# Fitting a nanobody to a putative Planktothrix nuclease

Our starting design is a nanobody of 118 residues, set against a largely helical face of a putative SNase-like nuclease from Planktothrix. Every structure and outcome here comes from computed predictions of the interface, not from measured affinities.

Target sequence: MGVFYLIKMQKLILTPNFIIDGDTFIAEYNGAATKFRARWIDAPEIQKLGKISTETDLNQWKWGELSRRYLDHLIQGKQLTVIIHETDPYNRILSDWYLGRSNLQLQLLRVGLAVAFLEPRIVYESRNLTKLDIILATRILQHQYYAIQSQKGVWSDAQFMIPSEYRKMI

Starting nanobody: QVQLQESGGGLVQAGGSLRLSCAASAATLEDYVMGWYRQAPGKERAAAAAAYSPDNTGAADSVKGRFTISRDNAKNTVYLQMNSLKPEDTAVYYCAATSVFDPNKQYWGQGTQVTVSS

Structure prediction before any mutation:
Amino acid sequence: MGVFYLIKMQKLILTPNFIIDGDTFIAEYNGAATKFRARWIDAPEIQKLGKISTETDLNQWKWGELSRRYLDHLIQGKQLTVIIHETDPYNRILSDWYLGRSNLQLQLLRVGLAVAFLEPRIVYESRNLTKLDIILATRILQHQYYAIQSQKGVWSDAQFMIPSEYRKMI
Amino acid sequence: QVQLQESGGGLVQAGGSLRLSCAASAATLEDYVMGWYRQAPGKERAAAAAAYSPDNTGAADSVKGRFTISRDNAKNTVYLQMNSLKPEDTAVYYCAATSVFDPNKQYWGQGTQVTVSS
């Protein structure tokens, strides 16, 4: 459909209104408060109200809050260049985030405040990815590997559970 | 370099209350995620409570409803209010701070002993 072409190529200039967590913010877009989700990364989970608070939960939420606050401090009050791609089933716009020339997904990965989260359906079929998409995906894995080798952020914590596994347990 | 000093520990009877304090120097606590940890004899250190932000805190199930973490940024101090104390709460309590700007920078206090009798 024509929607895929418009979304895929569109650059936006946005100022985040609110940082939800390390991989999601809210900004005004087309007259409405809209969620923007960082593509191909997964931030630690923030606290959920009304949940049983195990030691695993406290540890996940520590990293989630560190990730959220790191991102908030980095981009609060600043204009981002946001490259939008598609809307996910949760009505969030999957996007790549830039502060100047710096990709924020790569920065979060390098300091160990997010983990790589590549969706398989996009990576291998029909060459739907651009050359720039492949470069970014490669850099995502490289920056995560740096963070692991250097024990950055979550990778310094033997008790840390990656967010996708954590979500399966709760 | 951040230095943390715990105080307020001591001996208390079961059912009693204590308030622990953790004073920070050389840092502004607003830039840290703060937590209280405890280590009972023969056990590993475990998280008891965390202050993720001024209004966002959590406590481990074993102390939920009894322990409350709070902070006073003007005094650069974090508190742990411990109510309905039980003998199994006997431990050395440690304050910890993890930097928002560099999450690999984590600082620990020296600990304060809490002993809950009979």

Numbering runs sequentially along each chain rather than by an antibody scheme. In CDR2, Tyr52 lies against target Gln47, Leu58, Trp61, Lys62 and Glu65. CDR3 stretches across target Leu66, Arg69 and His73 to the target loop from Gln151 to Gly153. The nanobody's framework joins in too, with Asp61 and Lys64 hydrogen-bonding to the backbone of target Ser53 and Lys51, respectively. Each round mutates the best nanobody so far, which we call the parent.

1. We begin with Ser53 to Thr and Gln106 to Met, at nanobody positions that only graze target Glu65 and Lys62, respectively. Would binding stay the same? No, it is predicted to decrease, so we keep the parent. Thr53 rests against target Glu65 and Met106 stays marginal, but the backbone of Tyr52 loses its hydrogen bond to target Arg69. The added methyl may nudge CDR2, though either mutation could be responsible.

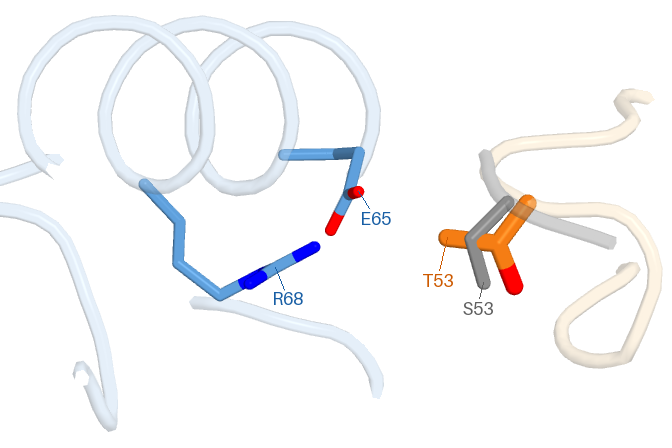
Ser53 to Thr beside target Glu65 and Arg68, with the old side chain gray, the new one orange and target residues blue. The close-ups each come from a single predicted structure, whose polar contacts are dashed; only those that persist from model to model count as bonds in the text.

2. Take Tyr52 to Phe with Asn104 to Arg. The tyrosine hydrogen-bonds to the backbone of target Leu58, and the asparagine to that of target Gln151 and Gly153. If we can afford only improvements, does this pair qualify? It doesn't; predicted binding falls sharply. No reliable pose emerges, so we have no contacts to explain the fall.

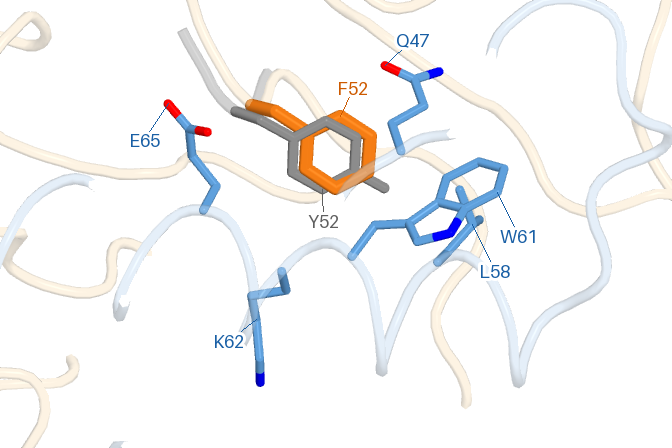
Tyr52 to Phe among target Gln47, Leu58, Trp61, Lys62 and Glu65.

3. Now Tyr52 to Leu replaces that broadly packed ring, and Gly58 to His replaces a residue that skims target Gln47 and Leu58. Would we prefer this variant? No, the parent is predicted to bind far better. His58 reaches target Gln47, Leu58 and Trp61, but Leu52 lets go of the first two, and hydrogen bonds from Thr57 to target Gln47 and Asn104 to target Gln151 vanish. Lost ring packing, crowding by histidine, or both may be the cause.

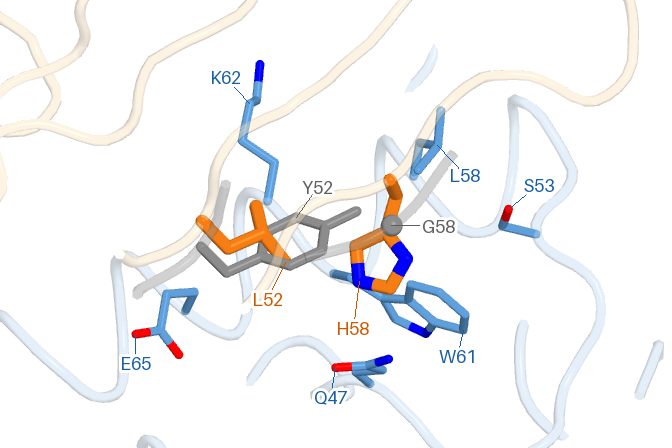
Tyr52 to Leu and Gly58 to His, with target Gln47, Leu58, Trp61, Lys62 and Glu65.

4. Consider Tyr52 to Ser, at the same site, with Phe101 to Trp, where the old ring leans on target His73. Does this variant lose affinity? Yes, the predicted loss is large. Trp101 still meets target His73, and Ser52 and Asn56 both hydrogen-bond to target Glu65, but position 52 gives up its other packing. The new polar bonds probably cannot replace that buried surface, although tryptophan may share the blame.

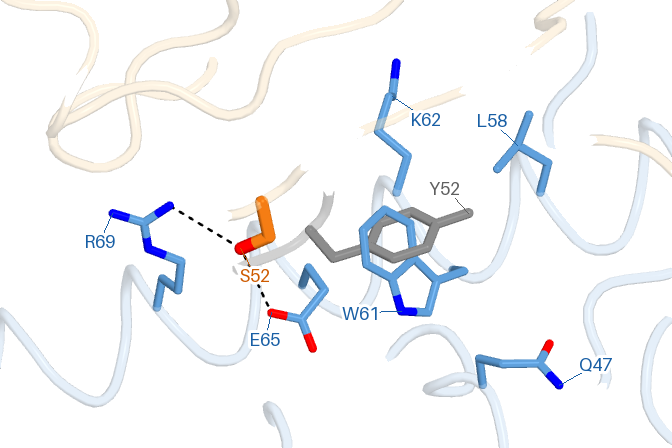
Tyr52 to Ser, with target Gln47, Leu58, Trp61, Lys62, Glu65 and Arg69.

5. Suppose Tyr52 to Phe is the only difference, removing the hydroxyl that bonds to target Leu58. Would binding remain the same? Yes, the prediction is about level, and the parent stays. Phe52 covers the same target residues without the hydrogen bonds to target Leu58 and Arg69. The ring therefore seems to matter more than its hydroxyl, and round 2's loss points to Arg104, alone or in combination.

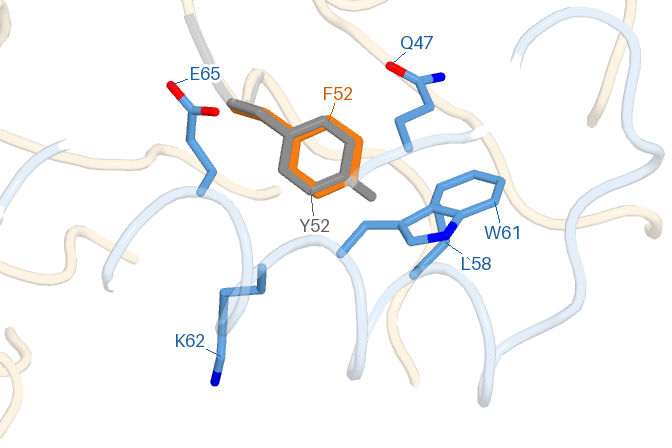
Tyr52 to Phe, with target Gln47, Leu58, Trp61, Lys62 and Glu65.

6. Phe101 to Ser swaps the ring against target His73 for a small polar group. Does it earn a place on a budget reserved for gains? It doesn't; computed binding goes down. Ser101 merely brushes target Tyr70, and Asp61 loses a hydrogen bond to target Ser53. Serine is probably too short to cover the histidine.

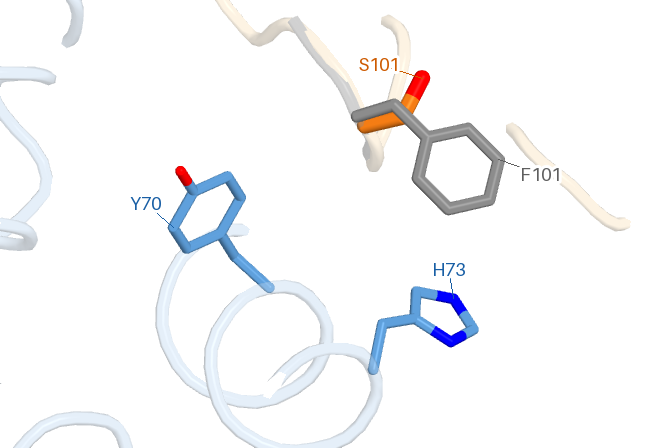
Phe101 to Ser near target Tyr70 and His73.

7. Next come Glu30 to Ser, where the backbone bonds to target Arg69, and Phe101 to Leu, facing target His73. Would this variant be preferred? Yes, it is predicted to bind better and becomes the parent. Both contacts survive, although Tyr52 and Asp61 each lose a hydrogen bond, to target Leu58 and Ser53 respectively. Leucine apparently supplies enough nonpolar surface for the histidine, but the contacts neither explain the gain nor assign it to one mutation.

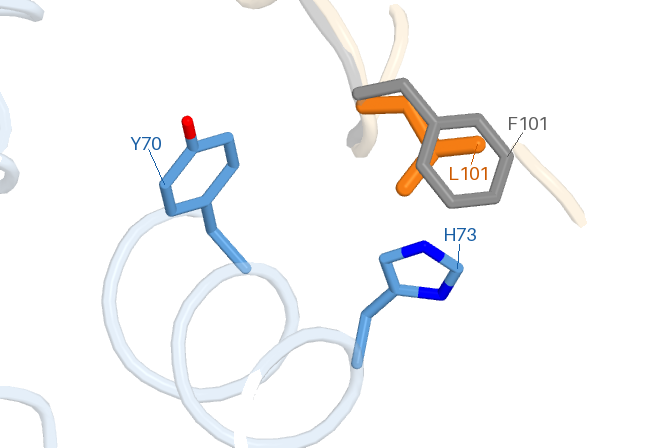
Phe101 to Leu near target Tyr70 and His73.

8. Leu101 to Ser changes the residue now covering target His73. Is affinity lost? Yes, heavily, the prediction says. Ser101 leaves the histidine and only grazes target Tyr70. The bonds lost in round 7 return, while the one from Lys64 to target Lys51 goes. With serine costly in two parents, we can infer that position 101 needs nonpolar bulk.

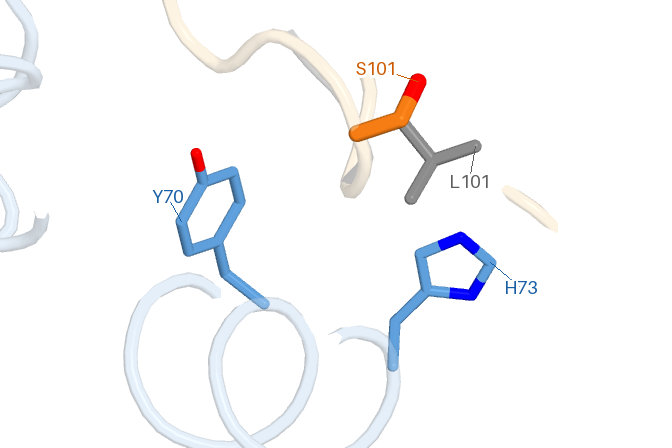
Leu101 to Ser near target Tyr70 and His73.

9. Try Ser30 to Ala with Tyr52 to Lys. Both old residues bond to target Arg69 through their backbones, and the ring lies against target Gln47, Trp61, Lys62 and Glu65. Would binding hold steady? Yes, predicted binding is about the same, and we keep the parent. Yet the nanobody shifts: Ala30 has no stable contact, Lys52 scarcely reaches target Trp61, and bonds to target Gln47 and Ser53 disappear. Framework residues Tyr37, Ala47 and Ala48 pick up target Lys62, Glu55 and Leu58, respectively. The new pose may compensate, so lysine need not be doing the ring's job.

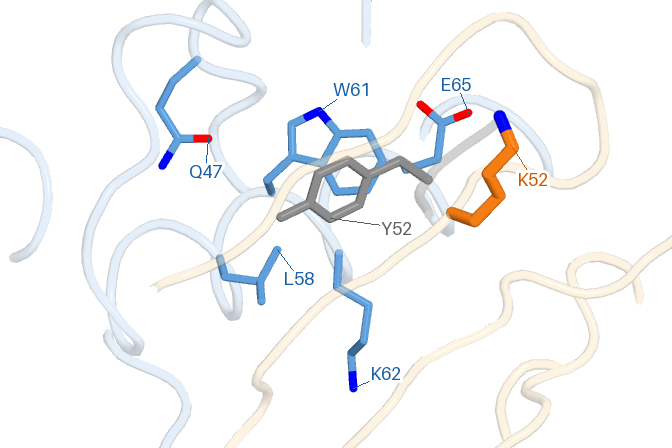
Tyr52 to Lys among target Gln47, Leu58, Trp61, Lys62 and Glu65.

10. Ser30 to Asp alters the residue bonded to target Arg69, and Pro103 to Phe the one nestled against target Trp63 and Leu113. If we pay only for stronger binding, does this pair qualify? It doesn't; modelled binding drops steeply. With no dependable pose, we can only guess that phenylalanine is too bulky here or that aspartate disturbs CDR1.

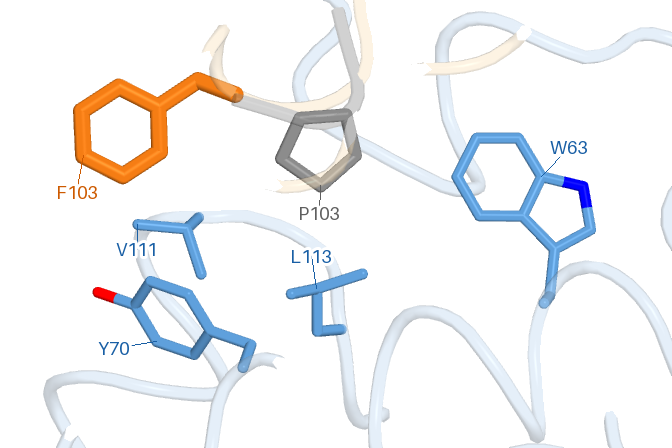
Pro103 to Phe, with target Trp63, Tyr70, Val111 and Leu113.

11. Now take Ser53 to Ile and Val100 to Leu. The serine lightly touches target Glu65 and Arg69, and the valine rests on that arginine. Would we choose this over the parent? No, the parent is expected to bind far better. The variant cannot be placed with confidence, so contacts offer no explanation, though crowding is plausible when both side chains grow.

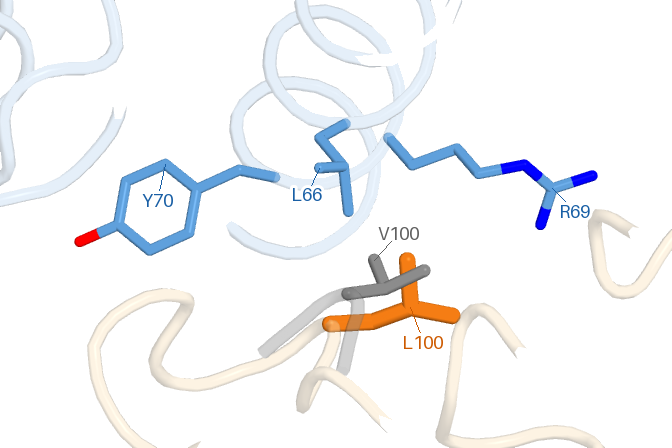
Val100 to Leu beside target Leu66, Arg69 and Tyr70.

12. Tyr52 to His changes the ring lying against target Gln47, Trp61, Lys62 and Glu65. Does affinity suffer? Yes, it is predicted to fall. His52 keeps the other packing partners but loses target Gln47, while Asp61 gains contact with target Thr54. A smaller, more polar ring seems to fill this site less well than tyrosine or phenylalanine.

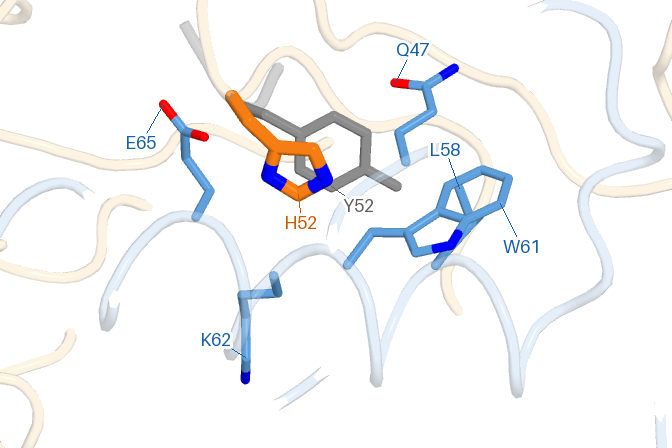
Tyr52 to His among target Gln47, Leu58, Trp61, Lys62 and Glu65.

13. Consider Thr57 to Ser, where the backbone bonds to target Gln47, with Ser99 to Asn, at the fringe of target Leu66. Would binding be unchanged? No, computed binding decreases. Asn99 remains peripheral, and Ser57 barely reaches target Gln47. The missing hydrogen bond may account for the decline, but we cannot tell which mutation removes it.

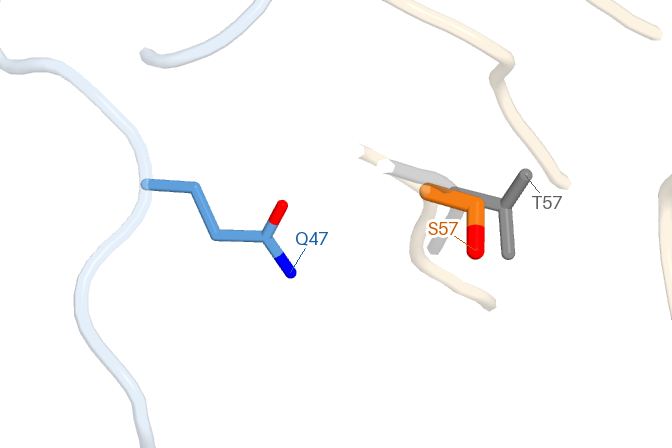
Thr57 to Ser beside target Gln47.

14. Asn104 to Gly removes an amide that bonds to the backbone of target Gln151 and Gly153 and lies against target Lys152. Does it qualify as an improvement? It doesn't; predicted binding goes down. Gly104 only skims target Trp63, Gly153 and Ser156, and contacts gained by Val33, Tyr52 and Asp61 do not make up the difference. Asparagine probably fastens CDR3 to this loop's exposed backbone.

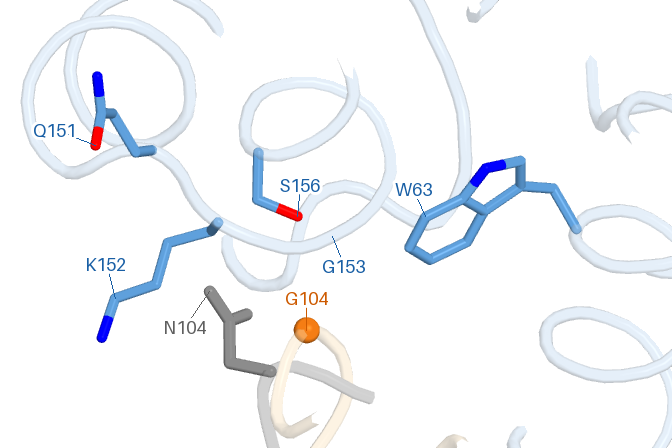
Asn104 to Gly, with target Trp63, Gln151, Lys152, Gly153 and Ser156.

15. Pair Thr57 to Ser with Gly58 to Ala. The threonine's backbone bonds to target Gln47, while the glycine hardly meets target Gln47 and Leu58. Would this variant be preferred for engaging the target? Yes, it is predicted to bind better and becomes the parent. Ser57 keeps the bond, Ala58 settles against target Leu58 and Trp61, and Tyr52 and Asp61 regain their bonds to target Leu58 and Ser53. The new methyl plausibly fills a small hydrophobic gap, though neither mutation is tested alone.

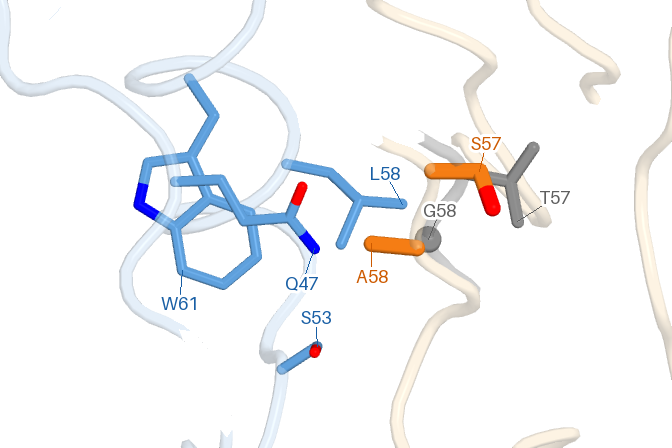
Gly58 to Ala and Thr57 to Ser, with target Gln47, Ser53, Leu58 and Trp61.

16. Pro103 to Ala replaces a residue that, in this parent, rests on target Leu113. Does the variant lose affinity? No, it gains predicted affinity, and we carry it forward. Ala103 lies against target Trp63 instead. Releasing proline's backbone constraint may let a small side chain settle more comfortably on the tryptophan.

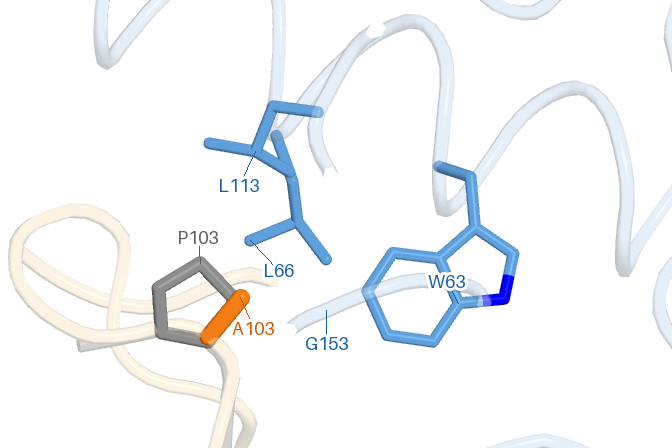
Pro103 to Ala, with target Trp63, Leu66, Leu113 and Gly153.

The best design comes from round 16 and carries Glu30 to Ser, Thr57 to Ser, Gly58 to Ala, Phe101 to Leu and Pro103 to Ala. It is predicted to bind far better than the start, with a confidently modelled interface.

Final nanobody: QVQLQESGGGLVQAGGSLRLSCAASAATLSDYVMGWYRQAPGKERAAAAAAYSPDNSAAADSVKGRFTISRDNAKNTVYLQMNSLKPEDTAVYYCAATSVLDANKQYWGQGTQVTVSS

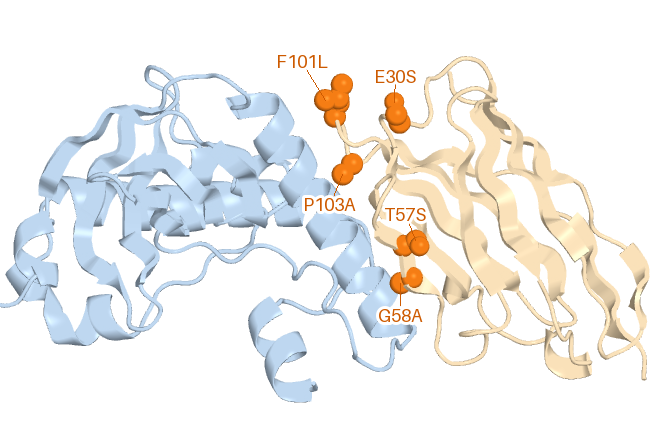
The whole final complex, with the target pale blue, the nanobody pale orange and side chains that differ from the start as orange spheres.

So what does this target want from a binder? In this pose, the predictions favor tyrosine or phenylalanine at nanobody position 52, spanning target Gln47 and the helix around target Trp61. They favor nonpolar bulk such as leucine at 101 against target His73, alanine at 103 against target Trp63, and asparagine at 104 to bond with the target's loop backbone. Alanine at 58, facing target Leu58 and Trp61, is favored in company with serine at 57. Around these, the best design keeps backbone bonds to target Arg69 and Gln47, packing over target Leu66 and Arg69, and the framework's hold through Asp61 and Lys64.

The predictions disfavor serine at 101, glycine at 104 and histidine at 52. Leucine or serine at 52, and larger residues at 53, 100, 103 or 104, also fare poorly, as does histidine at 58, but those warnings come from paired mutations and are less certain.